# Designing a minibinder against the recombination enhancement RecA-dependent nuclease

Target nuclease sequence: MATKAEKEWMNRVSEIGCIVCLNEYGEGSPAEMHHVNAHGMGLRSDNYSVIPLCPAHHRTGGHGVAVHAGKETWEKRFGYEIDLLEQVREILNA

Starting binder sequence: VTDEQFEELDSEEMSEEDLEELLEMFDVLMAARSTNKRVLRLKAYARRILREFRAAIRKSGSFDADDPEFQRFFKRIRIALRSIYHMLERQ

This is the structural model for those sequences.
Amino acid sequence: MATKAEKEWMNRVSEIGCIVCLNEYGEGSPAEMHHVNAHGMGLRSDNYSVIPLCPAHHRTGGHGVAVHAGKETWEKRFGYEIDLLEQVREILNA
Amino acid sequence: VTDEQFEELDSEEMSEEDLEELLEMFDVLMAARSTNKRVLRLKAYARRILREFRAAIRKSGSFDADDPEFQRFFKRIRIALRSIYHMLERQ
Repeated sequence: MATKAEKEWMNRVSEIGCIVCLNEYGEGSPAEMHHVNAHGMGLRSDNYSVIPLCPAHHRTGGHGVAVHAGKETWEKRFGYEIDLLEQVREILNA
Repeated sequence: VTDEQFEELDSEEMSEEDLEELLEMFDVLMAARSTNKRVLRLKAYARRILREFRAAIRKSGSFDADDPEFQRFFKRIRIALRSIYHMLERQ
């Protein structure tokens, strides 16, 4: 369950739009929150460790487009999740 | 700086010549003025990555195109610069 502060953070992240669309085309698109495991295997995802991805880049776009359809190929095309998370935090001054 | 230049740098393995071109693009984009907060923050981010990259090159003794860490630095800088470029074009 997200706290008020975590919900406010996720709203700020959402206002960026899809980070992949922003980087590739210059304009973010309506985005969902994708949790990045920034703390390694076996740890809970941090609700501050989210990147904004449109449905296509998050889950529906197929192999090489959606991160859920193949993370390694996706990261080769669009950047590592952890690096994109760092970029999001820099945009938001965190 | 053009979209074509970024597309030419979008290979899976960046050479030392590609690094030189990226650094020229870096200088051009950093010199462009902007009052957009996101541009200013992305510029600061790109500068920090470049400092880390140069420190890694000094520790290794030279740029090594076969080192995954150097390719990761390259990709991080390219992505940040492309984002800056697109934001500058929109202002």

The 91-residue binder meets the target with helices 3 and 4. The site includes a target helix bearing acidic Asp83, Glu86 and Glu90 and hydrophobic Ile91, the neighbouring stretch from Glu75 to Tyr80, and a helix end and loop running from Leu22 to Glu27.

All structures and outcomes here are computed, so each verdict reflects a prediction about the interface rather than an experiment. Each mutant is built on the best design so far and compared with it, and its mutations are carried forward only if it ranks higher. Residues belong to the binder unless identified as the target's.

## Along binder helices 3 and 4

Lys75 in helix 4 hydrogen-bonds to the backbone of target Glu75 and Lys76. What does K75R do?

Result: The ranking is essentially unchanged. Arg75 loses those bonds and only grazes target Lys76 and Tyr80, which suggests that the bonds contribute little.

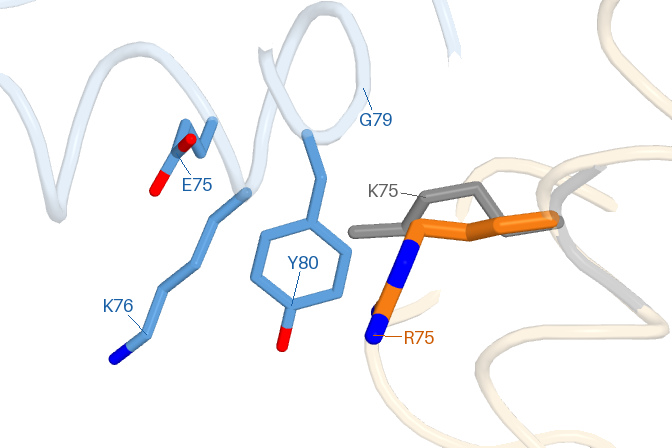
K75R near target Glu75, Lys76 and Tyr80, with the old side chain gray, the new one orange and target residues blue. In every panel, a dashed line is a polar contact in that particular model; the description keeps to bonds found in a majority of the models.

Ile79 in helix 4 rests against target Asn23. How does its isomer fare in I79L?

Result: The modelled interaction gets much weaker. Leu79 only brushes target Asn23, Phe78 and nearby residues, and Arg41 loses its packing against target Glu90. Both isomers are hydrophobic, so the shape of the branching probably matters.

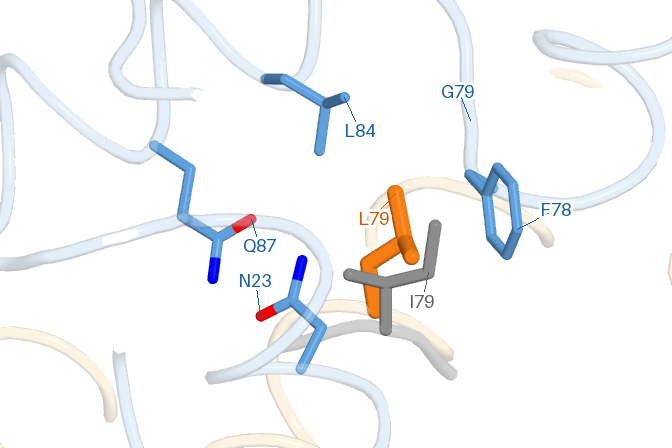
I79L among target Asn23, Phe78, Leu84 and Gln87.

In helix 3, Arg38 lies against target Ile16 and Ile91, while Arg41 contacts target Glu90 and Ile91 and hydrogen-bonds to target Asn93. What follows from R38Q/R41H?

Result: This mutant ranks lower. Gln38 retains only target Ile91, and His41 makes just a hydrogen bond to that residue's backbone. Lost reach or positive charge could be responsible, at either position.

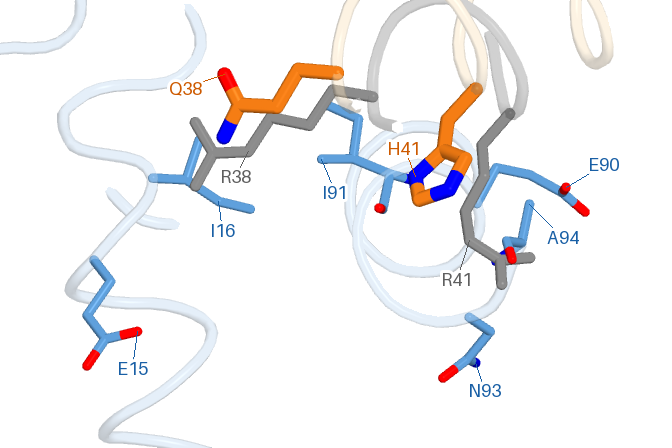
R38Q/R41H with target Ile16, Glu90, Ile91 and Asn93.

Arg76 in helix 4 forms salt bridges with target Asp83 and Glu86, and Arg38 touches target Ile16 and Ile91. What is the effect of R38K/R76Q?

Result: The pair is predicted to impair binding. Lys38 hardly reaches the target, and Gln76 trades the salt bridges for a hydrogen bond to target Asp83. Losing charge beside these acids is a plausible cause, though neither mutation is isolated.

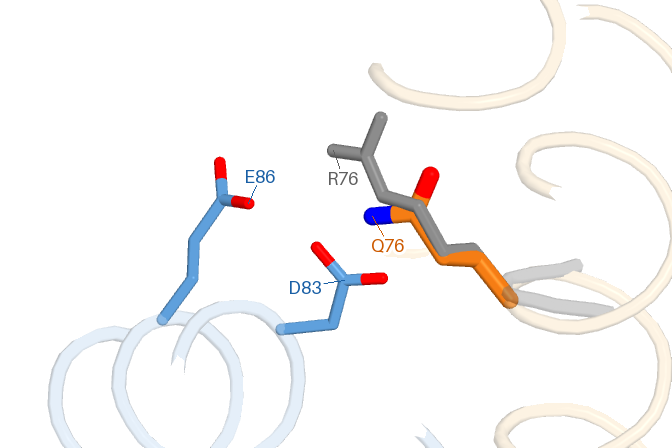
R76Q opposite target Asp83 and Glu86.

## The edges of the site

At the end of helix 4, Met87 touches target Leu22, while Arg90 bonds to the backbone of target Gly26 and pairs with target Glu27. How does M87L/R90K compare?

Result: It ranks higher and becomes the best design so far. Leu87 skims target Leu22, Lys90 keeps the backbone bond without the salt bridge, and His86 gains packing against target Glu24. These contacts do not readily explain the gain.

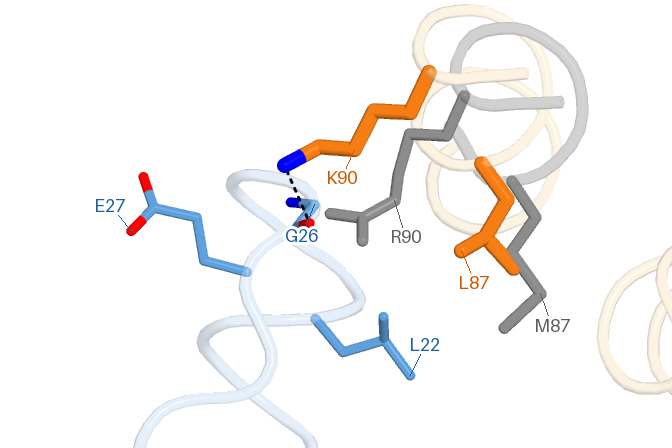
M87L/R90K beside target Leu22, Gly26 and Glu27.

Arg38 now hydrogen-bonds to the backbone of target Glu15, besides touching target Ile16 and Ile91. What happens with R38I?

Result: The predicted effect is positive, and Ile38 is kept. It contacts only target Ile91, while Arg41 gains packing, a salt bridge and a backbone hydrogen bond with target Glu90. A compact hydrophobic residue may suit this spot and let Arg41 settle in.

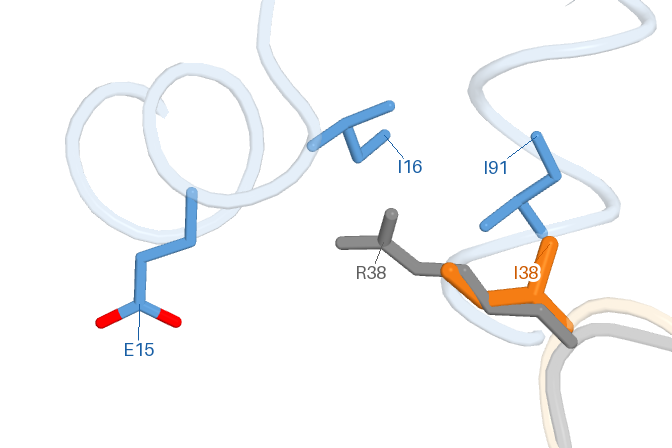
R38I near target Glu15, Ile16 and Ile91.

## The target's acidic helix and its flanks

Arg76 still forms salt bridges with target Asp83 and Glu86. What does R76H do?

Result: The mutant ranks far lower. His76 touches target Asp83 but pairs with neither acid, and other contacts rearrange, with Ile38 leaving target Ile91. Histidine, shorter and mostly uncharged, seems unable to replace arginine between these carboxylates.

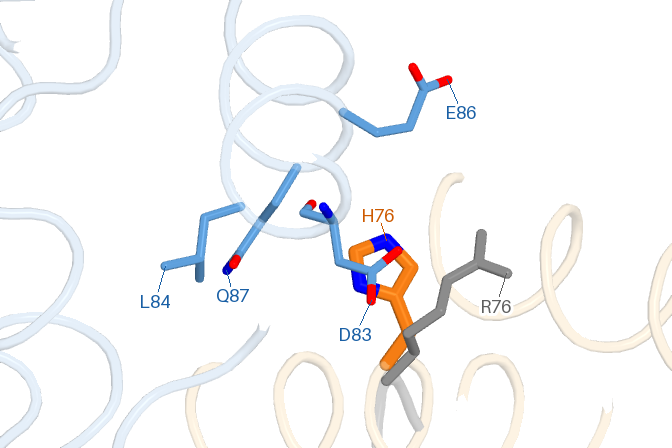
R76H facing target Asp83 and Glu86.

Arg72 in helix 4 leans on target Tyr80 and makes a salt bridge with target Asp83. Where does R72N rank?

Result: Far lower than the best design so far. Asn72 keeps both partners, but its link to target Asp83 is now a hydrogen bond from a neutral amide. The positive charge therefore appears important.

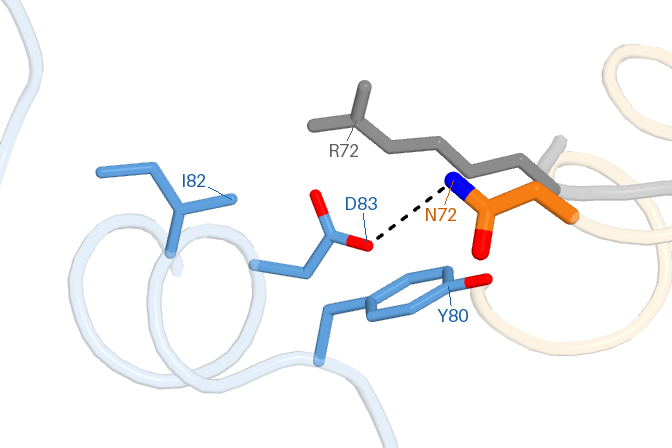
R72N with target Tyr80 and Asp83.

Leu42 in helix 3 sits against target Gln87 and Ile91. His86 in helix 4 lies along target Glu24 to Gly26, bonding to the backbone of the first. What comes of L42Y/H86Y?

Result: The predicted effect is strongly negative. The binder cannot be placed reliably, so there are no new contacts to interpret. Either tyrosine might crowd the interface.

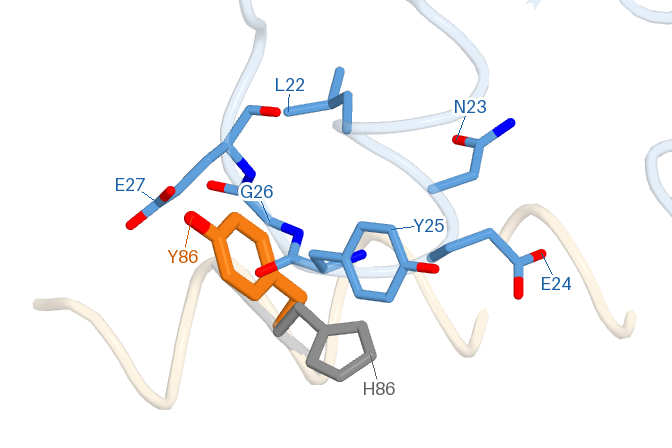
H86Y, laid onto the earlier design's pose, near target Glu24, Tyr25 and Gly26.

Arg41 spans target Glu90, Ile91 and Asn93, with polar links that include a salt bridge to the glutamate. How does R41F fare?

Result: It is predicted to impair binding severely. Phe41 rests against target Ile91 and Ala94 and makes no polar links. A rigid, uncharged ring probably suits the surroundings of target Glu90 less than a flexible, positive chain does.

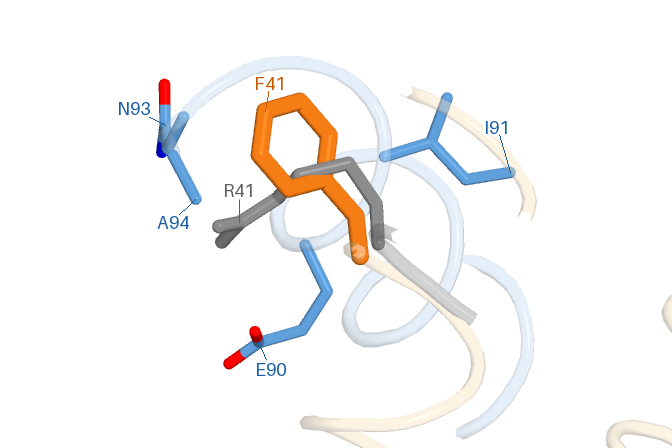
R41F beside target Glu90, Ile91, Asn93 and Ala94.

Tyr45 in helix 3 covers target Glu86, Gln87 and Glu90 and hydrogen-bonds to the backbone of target Asp83. Lys90 now touches target Gly26 and pairs with target Glu27. What about Y45F/K90E?

Result: The modelled interaction becomes far weaker. Phe45 keeps the packing without the hydrogen bond, binder Glu90 scarcely meets the target loop, and Arg41 lets go of target Glu90. Charge reversal near target Glu27 is a likely contributor, although it is not tested alone.

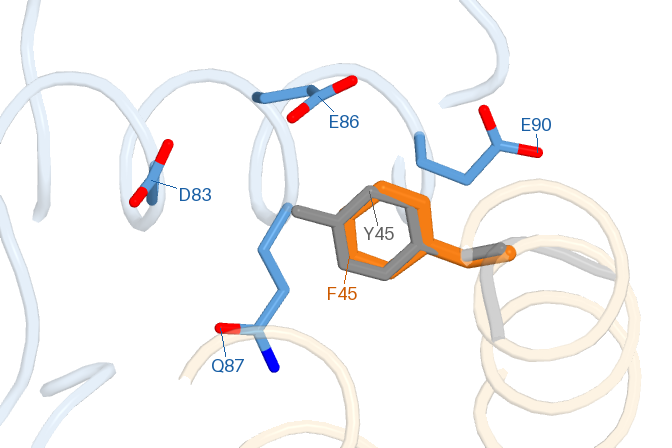
Y45F over target Asp83, Glu86, Gln87 and Glu90.

## Across both target helices

Lys75 bonds to the backbone of target Lys76, and His86 bonds to that of target Glu24 while lying along target Glu24 to Gly26. What does K75L/H86K change?

Result: The pair is predicted to improve binding, and both mutations are carried forward. Leu75 nestles against target Lys76 and Tyr80, and Lys86 against target Glu24 and Tyr25, without the backbone bonds. Hydrophobic packing at 75, positive charge at 86, or both may be helping.

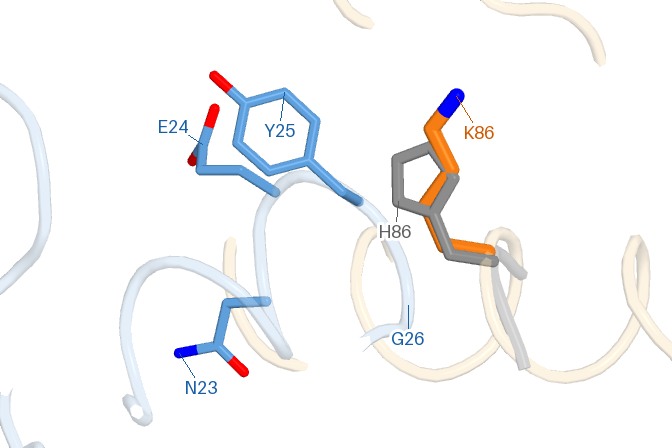
H86K alongside target Glu24, Tyr25 and Gly26.

Arg48 in helix 3 forms salt bridges with target Glu86 and Glu90, as Arg76 does with target Asp83 and Glu86. How does R48Q/R76E compare?

Result: It ranks much lower. Gln48 makes only glancing contact, and Glu76 puts a negative charge next to target Asp83. Lost salt bridges and added repulsion probably combine, in line with the other replacements of Arg76.

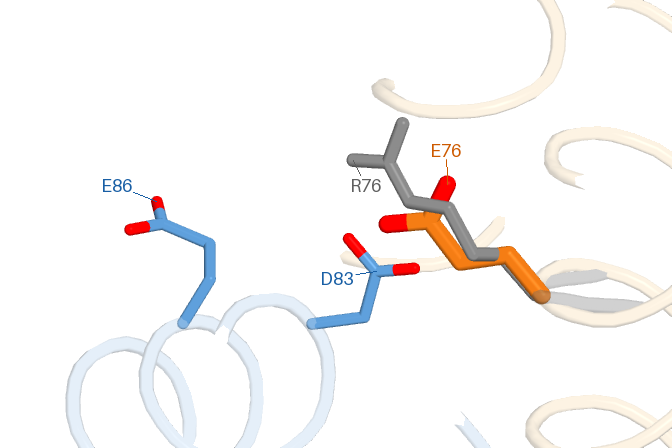
R76E next to target Asp83 and Glu86.

Tyr45 still lies across the target's acidic helix and bonds to its backbone, while Arg82 in helix 4 pairs with target Glu24. What follows from Y45H/R82K?

Result: Predicted binding stays about level, so neither is kept. Lys82 preserves the salt bridge, and His45 retains the packing without the hydrogen bond. Ring packing may matter more at 45 than the hydroxyl does.

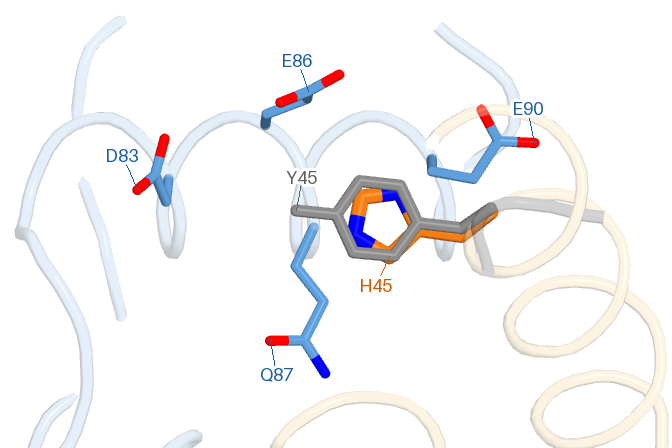
Y45H with target Asp83, Glu86, Gln87 and Glu90.

Arg41 now touches target Glu90 and hydrogen-bonds to target Ile91 and Asn93, and Lys86 contacts target Glu24 and Tyr25. What happens with R41K/K86Y?

Result: A large negative effect is predicted. The binder moves to a different pose, with Lys41 against target Pro30 and Tyr86 against target Thr60. The pair apparently disfavours the original fit.

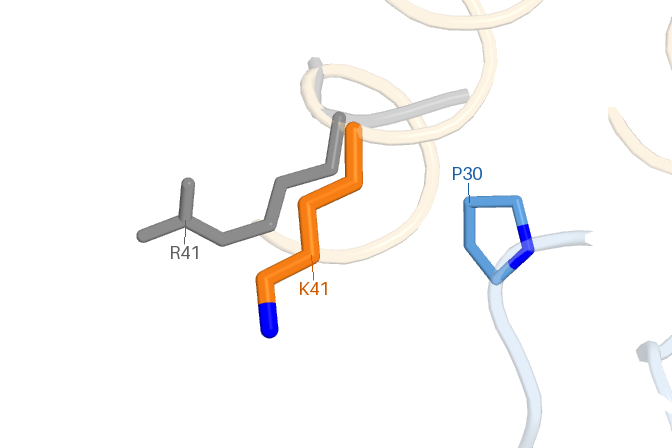
R41K near target Pro30, with the old binder laid onto the new pose.

Starting from the same Arg41 contacts with target Glu90, Ile91 and Asn93, what does R41K do alone?

Result: The ranking hardly moves, and Arg41 stays. Lys41 touches only target Ile91, so a flexible, positive chain may suffice without the hydrogen bonds. This implicates K86Y, alone or in combination, in the previous drop.

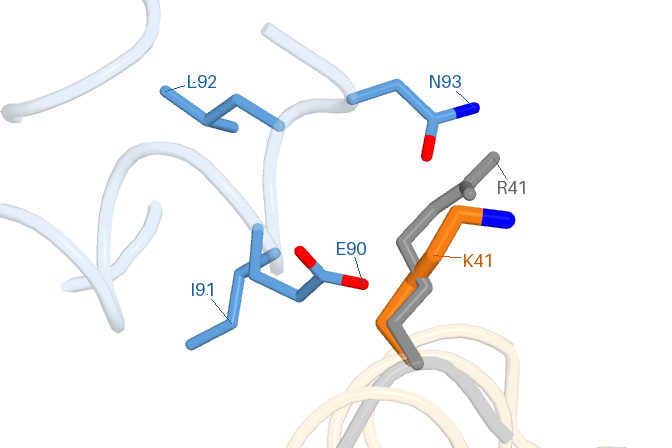
R41K beside target Glu90, Ile91 and Asn93.

## Around target Asn23 and Ile91

Ser83 in helix 4 hydrogen-bonds to target Asn23, and Leu87 now rests on target Gly26. What is the effect of S83T/L87S?

Result: The modelled interaction gets weaker. Thr83 keeps the bond and adds contact with target Leu22, while Ser87 only grazes the target. Losing leucine's hydrophobic bulk may be the cost, though crowding by threonine cannot be excluded.

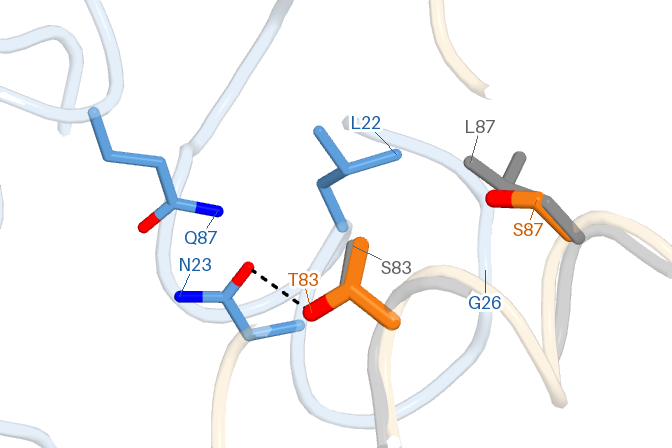
S83T/L87S near target Leu22, Asn23 and Gly26.

Ser83 both touches and hydrogen-bonds to target Asn23. How does S83G fare?

Result: The predicted effect is about neutral, and serine is retained. Gly83 makes a backbone-to-backbone hydrogen bond with target Asn23, which may make up for the missing side chain.

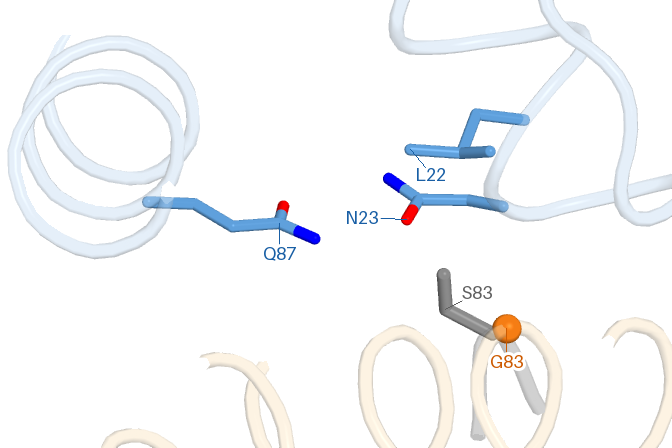
S83G with target Leu22, Asn23 and Gln87.

Ile38 touches target Ile91, while Tyr45 covers target Glu86, Gln87 and Glu90 and bonds to the backbone of target Asp83. Where does I38Y/Y45W rank?

Result: It ranks lower. Both new rings keep their packing partners, Trp45 hydrogen-bonds to target Glu86 instead, and Ile79 shifts from target Asn23 to target Leu84. Extra bulk at either position may nudge the binder out of place.

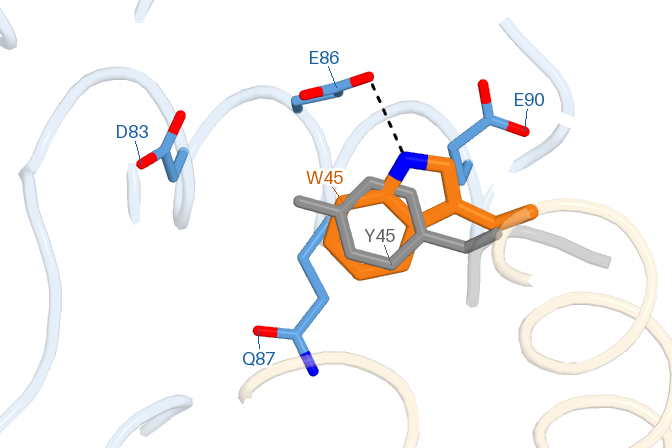
Y45W over target Asp83, Glu86, Gln87 and Glu90.

## The whole interface

The best design overall carries R38I/K75L/H86K/M87L/R90K. It ranks far higher than the start, and its interface is predicted with confidence.

Final sequence: VTDEQFEELDSEEMSEEDLEELLEMFDVLMAARSTNKIVLRLKAYARRILREFRAAIRKSGSFDADDPEFQRFFLRIRIALRSIYKLLEKQ

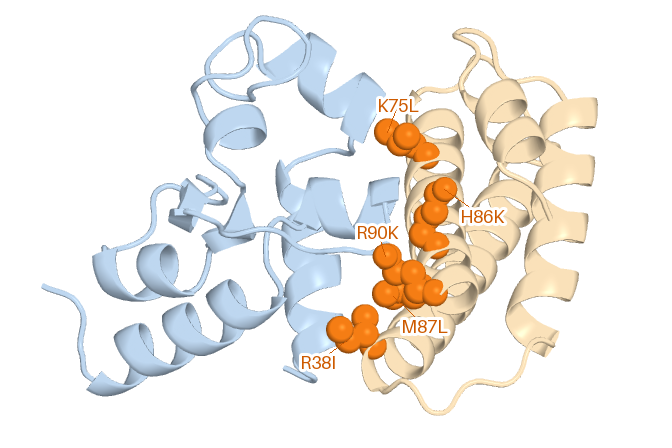
The final complex, with the target pale blue, the binder pale orange and side chains that differ from the start as orange spheres.

The predictions favour positive charge facing the target's acids. The clearest cases are Arg72 against target Asp83 and Arg76 between target Asp83 and Glu86. Position 41 accepts arginine or lysine near target Glu90, as 82 appears to beside target Glu24. Arg48 and Lys90 add salt bridges, though neither is tested alone.

Around these charges, the predictions favour moderately sized packing residues: isoleucine at 38 against target Ile91, isoleucine at 79 against target Asn23 and Phe78, and a tyrosine or histidine ring at 45. Leu75 with Lys86, and Leu87 with Lys90, are supported only as pairs. Leu42 remains against target Gln87 and Ile91, and either serine or glycine serves at 83.

The changes to avoid, on these predictions, are removing the charge at 72 or 76, placing phenylalanine at 41, and substituting leucine at 79. Paired mutations also caution against acids at 76 or 90, serine at 87, and bulkier aromatic residues at 38, 42, 45 or 86.